The target was an ABM domain-containing protein.

Target sequence: MVVLQIEHKVQNFDSWKKAFENDPIDRKKSGVRSYRIYRPGDDPNYVIIDLEFENLETAQNALSALRNLWTKVEGTVMFNPQIRILDLVETKVY

Starting nanobody, numbered sequentially along its chain: QVQLVESGGGLVQPGGSLRLSCAASGFKLSYYDMTWVRQAPGKGPEWIATIYMEGKTKYADSTKGRFTISRDNAKNTLYLQMTSLKPEDTALYYCARSFYGYKSSYYPDYRGPGTQVTVSS

Backbone model:
């Protein structure tokens, strides 16, 4: 399991959320198995997004699609995304 | 421990070719953006090429079409294939790992000591 973690500023969260929900990369076909969206508790215009993938290659292919999308939308609805690839080491539920 | 060690530099005639290698240890290349940078004596560093973590590449105009960045994830090694070398390409070449992904990816957190390339008749 690999997580592509993306974080960035947004101009307006509600507008960004609508654009995200419109799903321009087709997340399911791109191999996204699940996602989570976070905001800092005191900053409504910053987002952290975890996209979960089965493996590294699938995450990299999706990131290629995201970089192409970002050439169109960066500087308007969102700004300067930062990206990390994470290995999921452990999940525990109590 | 993160380490980057370059090799493959040397003396070459104008029009010649070299392949530089950058052996990485302590991390997986495919999880980071990787960059080649060169620095000629008395000049500031010049960005040459980046391979992004997803495999997309980008090149400086000065070397576009002559240099090719690539990686071998199994060997954890970054490459710079240089062709049609000119005296102006004489510099110390080093690889760097970038901490940032989009647009800000030239702020490296680790670099190697470099390998010297000298293009002279």
């Amino acid at each position: 399991m690999v997580v592509l973690q993306i974080e960035h500023k947004v101009q307006n969260f509600d507008s960004w959320k609508k654009a995200f929900e419109n799903d321009p990369i087709d997340r399911k076909k791109s191999g996204v198995r699940s996602y989570r969206i976070y905001r800092p508790g005191d900053d409504p215009n910053y987002v952290i997004i975890d996209l979960e993938f089965e493996n590294l290659e699938t995450a990299q292919n999706a990131l290629s699609a995201l970089r192409n999308l970002w050439t169109k939308v960066e500087g308007t609805v969102m700004f300067n995304p930062q990206i990390r690839i994470l290995d999921l080491v452990e999940t525990k539920v109590y | 421990q993160v380490q980057l060690v370059e090799s493959g530099g040397g003396l070459v005639q104008p029009g010649g070719s070299l392949r530089l290698s950058c052996a990485a240890s302590g991390f997986k290349l495919s999880y980071y953006d990787m960059t080649w940078v060169r620095q000629a004596p008395g000049k500031g560093p010049e960005w040459i090429a980046t391979i992004y973590m997803e495999g997309k590449t980008k090149y400086a105009d000065s070397t576009k079409g002559r240099f090719t960045i690539s990686r071998d994830n199994a060997k954890n090694t970054l490459y710079l294939q240089m062709t049609s070398l000119k005296p102006e390409d004489t510099a110390l070449y080093y690889c760097a790992r970038s901490f940032y992904g989009y647009k800000s990816s030239y702020y490296p957190d680790y670099r190697g000591p470099g390998t010297q390339v000298t293009v002279s008749s």

Nothing was measured; all structures and effects on binding were computed predictions.

## Variant 1

The binder received p.Lys58Glu, p.Tyr100Arg and p.Tyr102Trp. In CDR3, Tyr100 had rested against target Gln82, and Tyr102 against target Trp70, Glu74 and Pro81; Lys58 in CDR2 had made no lasting contact. As for these mutations, the binder ended up with better predicted binding, and this variant became the working design.

Arg100 formed a salt bridge with target Glu7 and paired backbones with target Ile83, although it lay against the target's similarly charged Arg84. Trp102 additionally reached target Thr71, Asn80 and Ile83, and its backbone hydrogen-bonded to target Arg67 and Pro81. Glu58 made no contact. The charge pair, the broader ring or both probably helped.

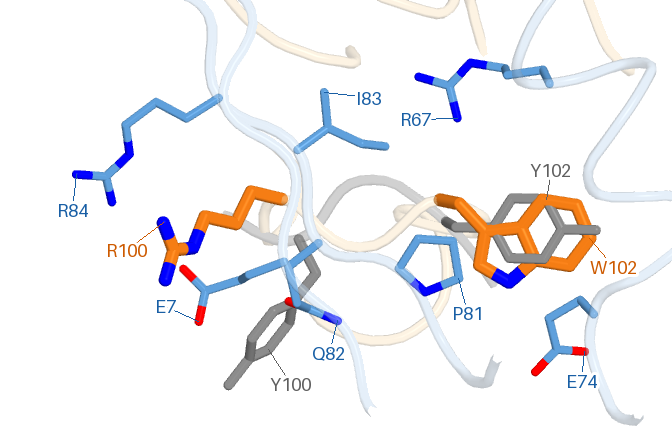
Binder p.Tyr102Trp and p.Tyr100Arg, old side chains gray and new ones orange, with target Glu7, Arg67, Glu74 and Pro81 through Arg84 in blue. These views use one predicted model apiece and draw its polar contacts as dashes; the text goes by what most predictions agree on, which may be fewer bonds.

## Variant 2

CDR3 received p.Phe99Gly, p.Trp102Tyr and p.Pro108Tyr. Phe99 had grazed target Gln82, Trp102 had covered the patch around target Trp70, and Pro108 had lacked a partner. Considered together, the mutations tended to leave predicted binding alone, and the working design stood.

Tyr102 lost target Thr71, Asn80 and Ile83 but kept both backbone bonds, while binder Gly101 gained one to target Gln82. Either the larger ring mattered little or the other changes compensated.

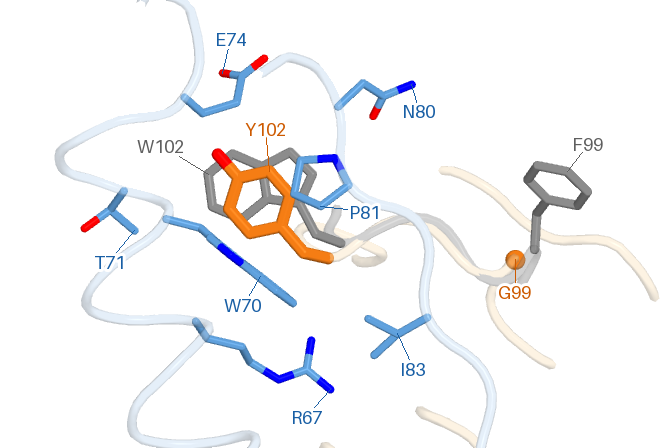
Binder p.Trp102Tyr and p.Phe99Gly with target Arg67, Trp70, Thr71, Glu74, Asn80, Pro81 and Ile83.

## Variant 3

Here p.Met53Arg accompanied p.Arg100Ser and p.Trp102Ala. Met53 in CDR2 had nestled against target Leu63, Ile83 and Ile85, while the CDR3 pair had engaged the target's Glu7 and Trp70 regions. When binding was modelled, the variant bound less strongly than the working design.

Ser100 and Ala102 held no lasting contacts. Arg53 kept methionine's neighbours but brought positive charge near target Arg67. Lost CDR3 contacts and repulsion were both plausible causes.

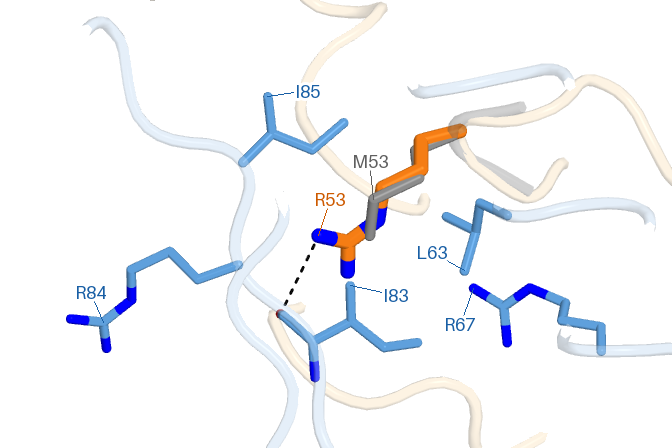
Binder p.Met53Arg with target Leu63, Arg67, Ile83, Arg84 and Ile85.

## Variant 4

The mutations were p.Ser30Phe, p.Tyr52His and p.Phe99Tyr. The backbone of Ser30 in CDR1 had bonded to target Gln60, Tyr52 had leaned on target Arg67, and Phe99 had brushed target Gln82. The predicted change in binding was a large decrease.

No reliable bound arrangement emerged, so contacts could not explain the loss.

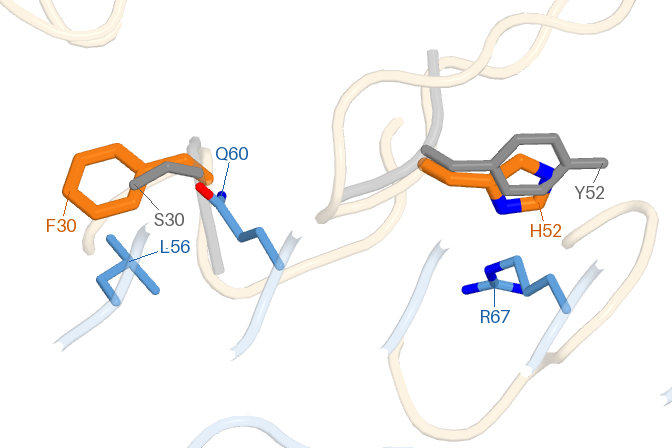
Binder p.Ser30Phe and p.Tyr52His with target Leu56, Gln60 and Arg67.

## Variant 5

This variant combined p.Lys28Arg, p.Tyr52Arg and p.Phe99Gly. Lys28 in CDR1 and Phe99 had only grazed target Asp87 and Gln82, respectively; Tyr52 had lain against target Arg67. As for this set, the binder ended up binding better in the prediction, and it became the working design.

Arg28 formed a salt bridge with target Asp87, a plausible source of the gain. Gly99 touched nothing, but its flexibility may have let Arg100 make its added hydrogen bond to the backbone of target Ile83. The gain came despite Arg52 approaching the positive target Arg67 and some lost packing at binder Glu54 and Arg100.

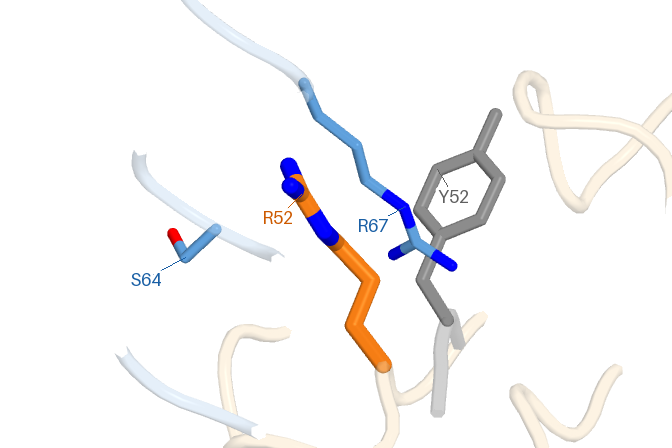
Binder p.Tyr52Arg with target Ser64 and Arg67.

## Variant 6

Next came p.Ser30Tyr, p.Asp33Glu and p.Arg100Lys. Ser30 had bonded to target Gln60, while Asp33 and Arg100 had formed salt bridges with target Arg67 and Glu7, respectively. Taken together, the mutations worsened predicted binding greatly.

The binder could not be placed with confidence. Charges were conserved, so side-chain geometry may have mattered, or an aromatic ring at position 30 may have fitted poorly, consistent with variant 4.

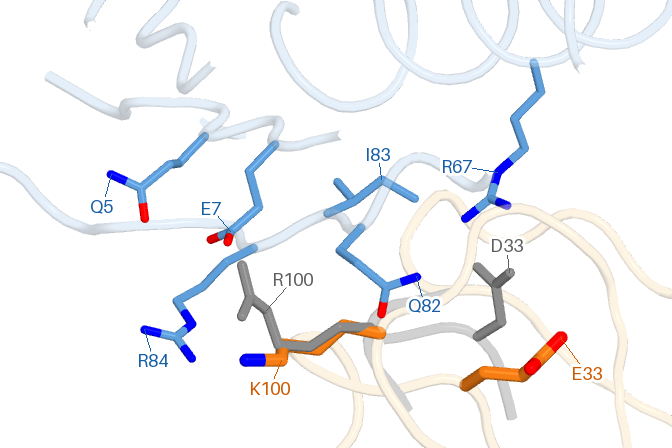
Binder p.Arg100Lys and p.Asp33Glu with target Gln5, Glu7, Arg67, Gln82, Ile83 and Arg84.

## Variant 7

The mutations p.Lys56Pro in CDR2 and p.Lys103Arg and p.Ser104Ala in CDR3 replaced residues without persistent target contacts. Assessed for binding, the variant was predicted to hold more strongly than the working design, which it replaced.

Only Ala104 reached the target, skimming its Arg67, and binder Glu54 regained packing against that same residue. These small changes did not clearly explain the gain; proline may have steadied CDR2.

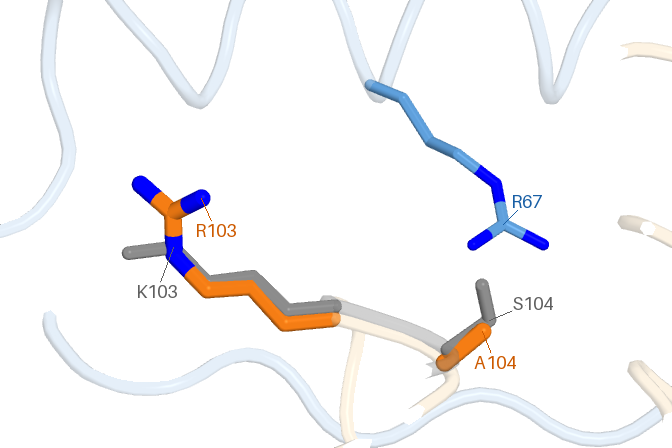
Binder p.Ser104Ala and p.Lys103Arg with target Arg67.

## Variant 8

The original tyrosines returned through p.Arg52Tyr, p.Arg100Tyr and p.Trp102Tyr. The outgoing residues had engaged the target around Arg67, Glu7 and Trp70, respectively. The computed effect on binding was a steep decrease.

Tyr100 kept its backbone pairing but lost the salt bridge, and Tyr102 covered less surface. Tyr52 removed a like-charge pairing with target Arg67, apparently without offsetting those losses.

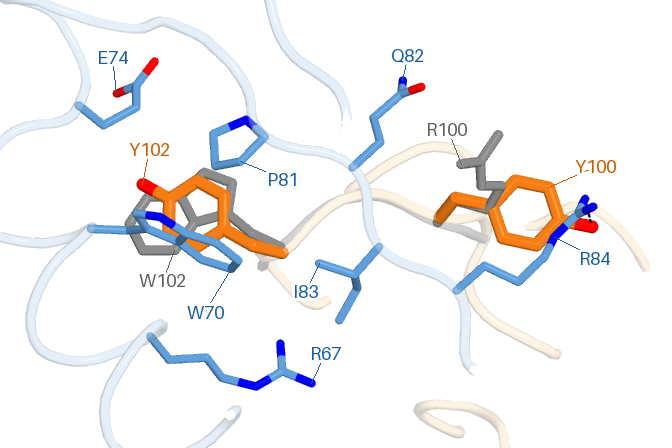
Binder p.Trp102Tyr and p.Arg100Tyr with target Arg67, Trp70, Glu74 and Pro81 through Arg84.

## Variant 9

CDR3 received p.Ser98Leu, p.Ser105Lys, p.Tyr107Asp and p.Pro108Tyr, all at positions lacking stable target contacts. As for these mutations, the binder ended up with stronger modelled binding, and all were carried into the working design.

The new side chains also stayed clear of the target. However, binder Gly101 gained a backbone bond to target Gln82 and binder Glu54 met target Leu63, while binder Met53 lost packing against target Gln60. An indirect effect on loop shape seemed plausible.

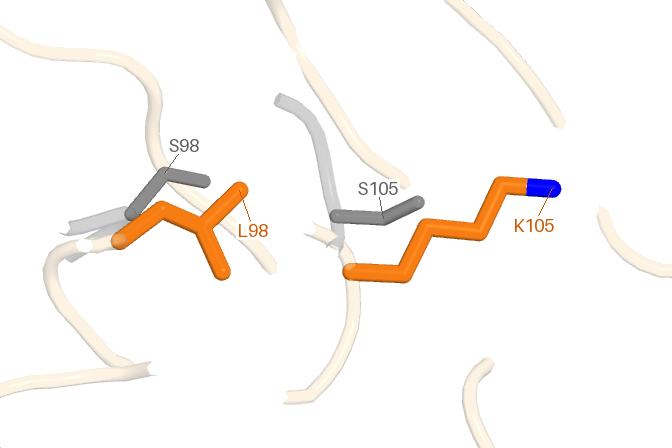
Binder p.Ser98Leu and p.Ser105Lys, with no target residue near enough to draw.

## Variant 10

This variant carried p.Tyr31Phe, p.Arg52Asn and p.Arg100Gly. Tyr31 had touched target Leu56 and Ile85 and hydrogen-bonded to target Asp87; the arginines had met target Arg67 and Glu7. Considered as a set, the mutations tended to worsen predicted binding.

Phe31 kept its packing but lacked the hydroxyl for that bond, and Asn52 still touched target Arg67. Gly100 retained only the backbone pairing with target Ile83. The missing side-chain interactions probably accounted for the decline.

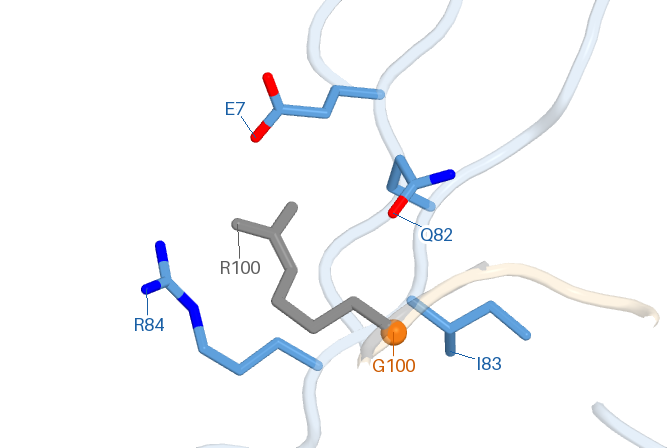
Binder p.Arg100Gly with target Glu7, Gln82, Ile83 and Arg84.

## Variant 11

The mutations were p.Tyr31Trp, p.Arg52Asn, p.Gly101Gln and p.Trp102Thr. In that order, the old residues' target partners had included Asp87, Arg67, Gln82 and Trp70. When binding was computed, the variant bound far less strongly than the working design.

Trp31 and Gln101 lost their predecessors' hydrogen bonds. Thr102 kept its backbone bonds but no longer reached target Thr71, Glu74 or Asn80, suggesting that a small side chain covered this patch poorly.

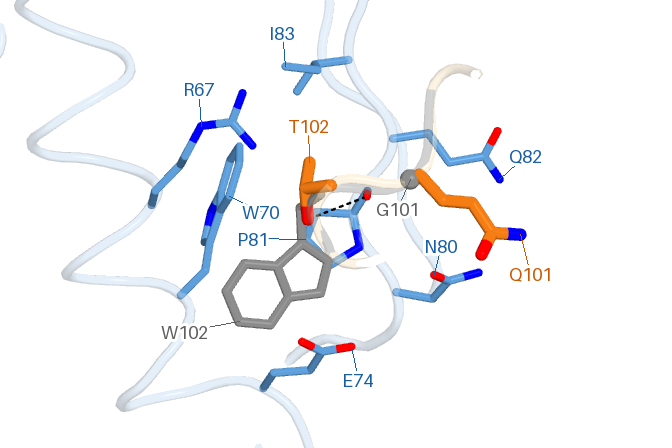
Binder p.Trp102Thr and p.Gly101Gln with target Arg67, Trp70, Glu74 and Asn80 through Ile83.

## Variant 12

The set p.Arg52Tyr, p.Arg100Tyr and p.Trp102Tyr was applied to the newer working design, again replacing partners of target Arg67, Glu7 and Trp70. The expected change in binding was a large decrease.

Tyr100 matched arginine's packing along target Gln82 to Arg84 but could not form its salt bridge. Since Tyr102 had been tolerated in variant 2, the loss of one or both arginines seemed the likelier cause.

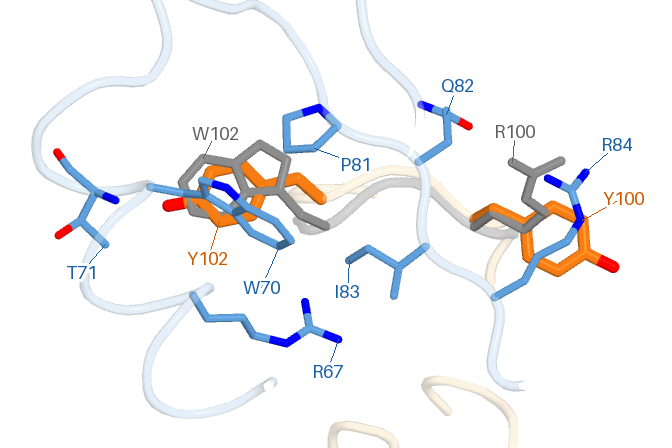
Binder p.Trp102Tyr and p.Arg100Tyr with target Arg67, Trp70, Thr71 and Pro81 through Arg84.

## Variant 13

Here p.Arg52Trp joined p.Met53Tyr and p.Trp102Asp. Arg52 had touched target Arg67, Met53 target Leu63 and Ile85, and Trp102 the patch containing target Trp70 and Glu74. As for this combination, the binder ended up with far worse predicted binding.

No trustworthy complex resulted. Crowding in CDR2 and an acid facing target Glu74 were only conjectures.

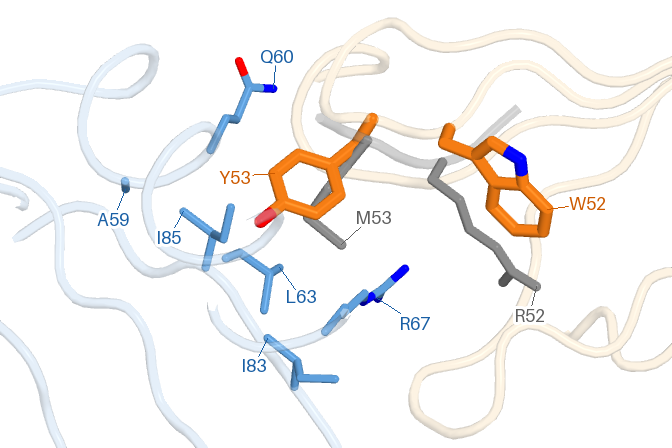
Binder p.Met53Tyr and p.Arg52Trp with target Ala59, Gln60, Leu63, Arg67, Ile83 and Ile85.

## Variant 14

This variant introduced p.Arg28Ile, p.Asp33Leu and p.Arg52Tyr. Arg28 had formed a salt bridge with target Asp87, and Asp33 with target Arg67, which Arg52 had also touched. Taken together, the mutations sharply worsened modelled binding.

Ile28 and Leu33 scarcely reached their former partners, while Tyr52 rested on target Arg67. Backbone bonds from binder Ser30, Gly101 and Trp102 also disappeared, suggesting that losing the charge pairs loosened the wider interface.

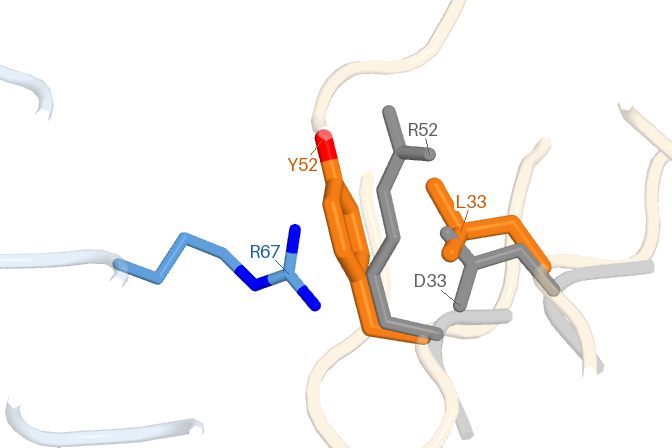
Binder p.Arg52Tyr and p.Asp33Leu with target Arg67.

## Variant 15

The mutations were p.Tyr31His, p.Asp33Gln, p.Arg52Ala and p.Glu54Tyr. Tyr31 had bonded to target Asp87; the others had contacted target Arg67, both acids through salt bridges. Assessed for binding, the variant was predicted to hold far less strongly than the working design.

Its placement was uncertain, but removing both acidic partners of target Arg67 was a plausible cause.

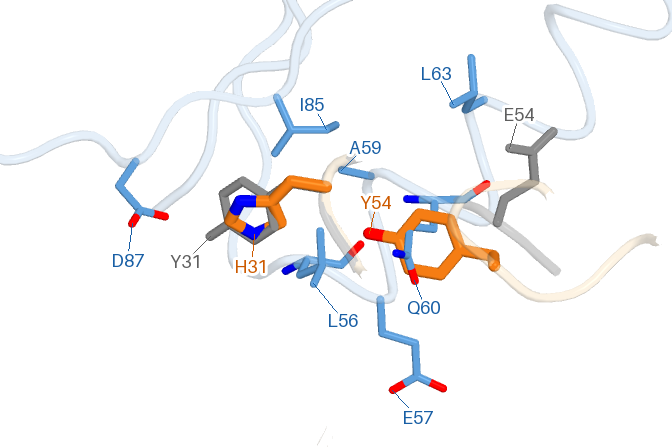
Binder p.Glu54Tyr and p.Tyr31His, laid onto the earlier design's pose, with target Leu56, Glu57, Ala59, Gln60, Leu63, Ile85 and Asp87.

## Variant 16

This time p.Tyr31His and p.Glu54Tyr came with p.Gly101Leu, replacing partners of target Asp87, Arg67 and Gln82, respectively. The predicted effect on binding was a large decrease.

His31 preserved tyrosine's contacts. Tyr54 exchanged the salt bridge for a hydrogen bond, and Leu101 touched target Gln82 without glycine's backbone bond. The lost charge or reduced loop flexibility may have been responsible.

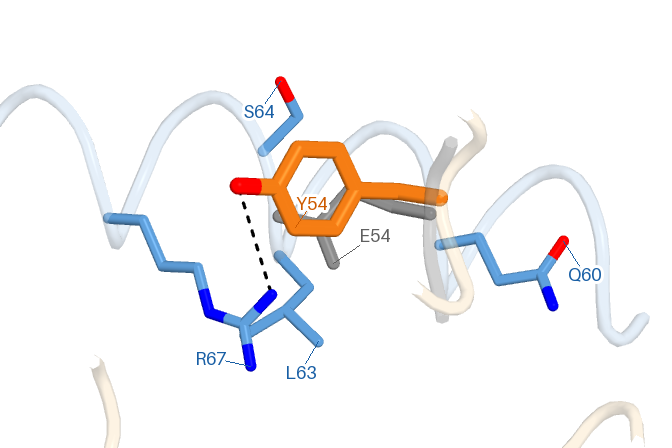
Binder p.Glu54Tyr with target Gln60, Leu63, Ser64 and Arg67.

## Variant 17

This variant combined p.Arg52Tyr, p.Gly99Pro, p.Trp102Tyr and p.Tyr106Gly. Arg52 had touched target Arg67 and Trp102 had bonded to target Arg67 and Pro81; the others had lacked lasting contacts. As for these mutations, the binder ended up with much weaker predicted binding.

Tyr102 lacked the backbone bonds it had kept in variant 2, and binder Gly101 lost its bond too. Proline may have distorted CDR3, although its effect was not isolated.

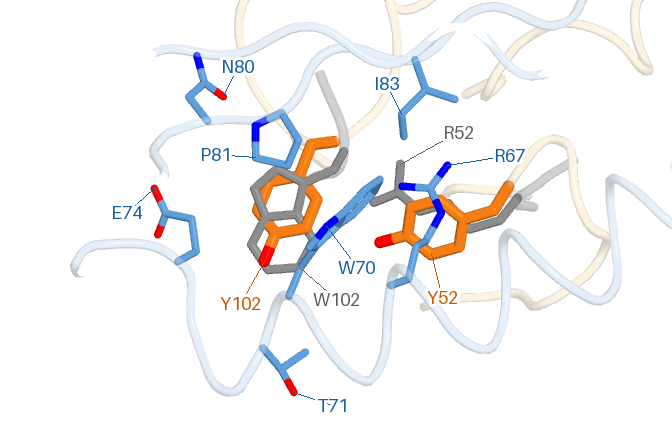
Binder p.Trp102Tyr and p.Arg52Tyr with target Arg67, Trp70, Thr71, Glu74, Asn80, Pro81 and Ile83.

## What the predictions favored

Variant 9 was the best design, with predicted binding far better than the starting nanobody's and a confidently modelled interface. It accumulated the mutations of variants 1, 5, 7 and 9.

Final sequence: QVQLVESGGGLVQPGGSLRLSCAASGFRLSYYDMTWVRQAPGKGPEWIATIRMEGPTEYADSTKGRFTISRDNAKNTLYLQMTSLKPEDTALYYCARLGRGWRAKYDYDYRGPGTQVTVSS

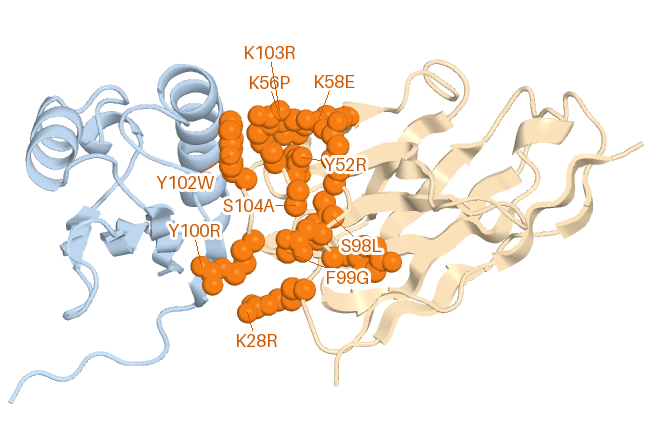
The whole final complex, with the target pale blue, the binder pale orange and side chains differing from the start as orange spheres.

Because mutations came in groups, individual preferences remained inferences. The predictions favored complementary charges: binder Arg28 facing target Asp87, binder Arg100 facing target Glu7, and the binder's acidic Asp33 and Glu54 around target Arg67. For packing, they favored a hydrogen-bonding aromatic at binder position 31, methionine at 53 against target Leu63 and Ile85, and a large aromatic at 102 beside target Trp70. Glycines at 99 and 101 appeared to suit CDR3's backbone bonding along target Pro81 to Ile83. Binder Arg52 was retained despite its like-charged neighbour, a preference the contacts did not explain.

The predictions disfavored variants that removed salt bridges, put aromatic bulk at binder position 30, placed proline at 99, enlarged Gly101 or left a small side chain at 102.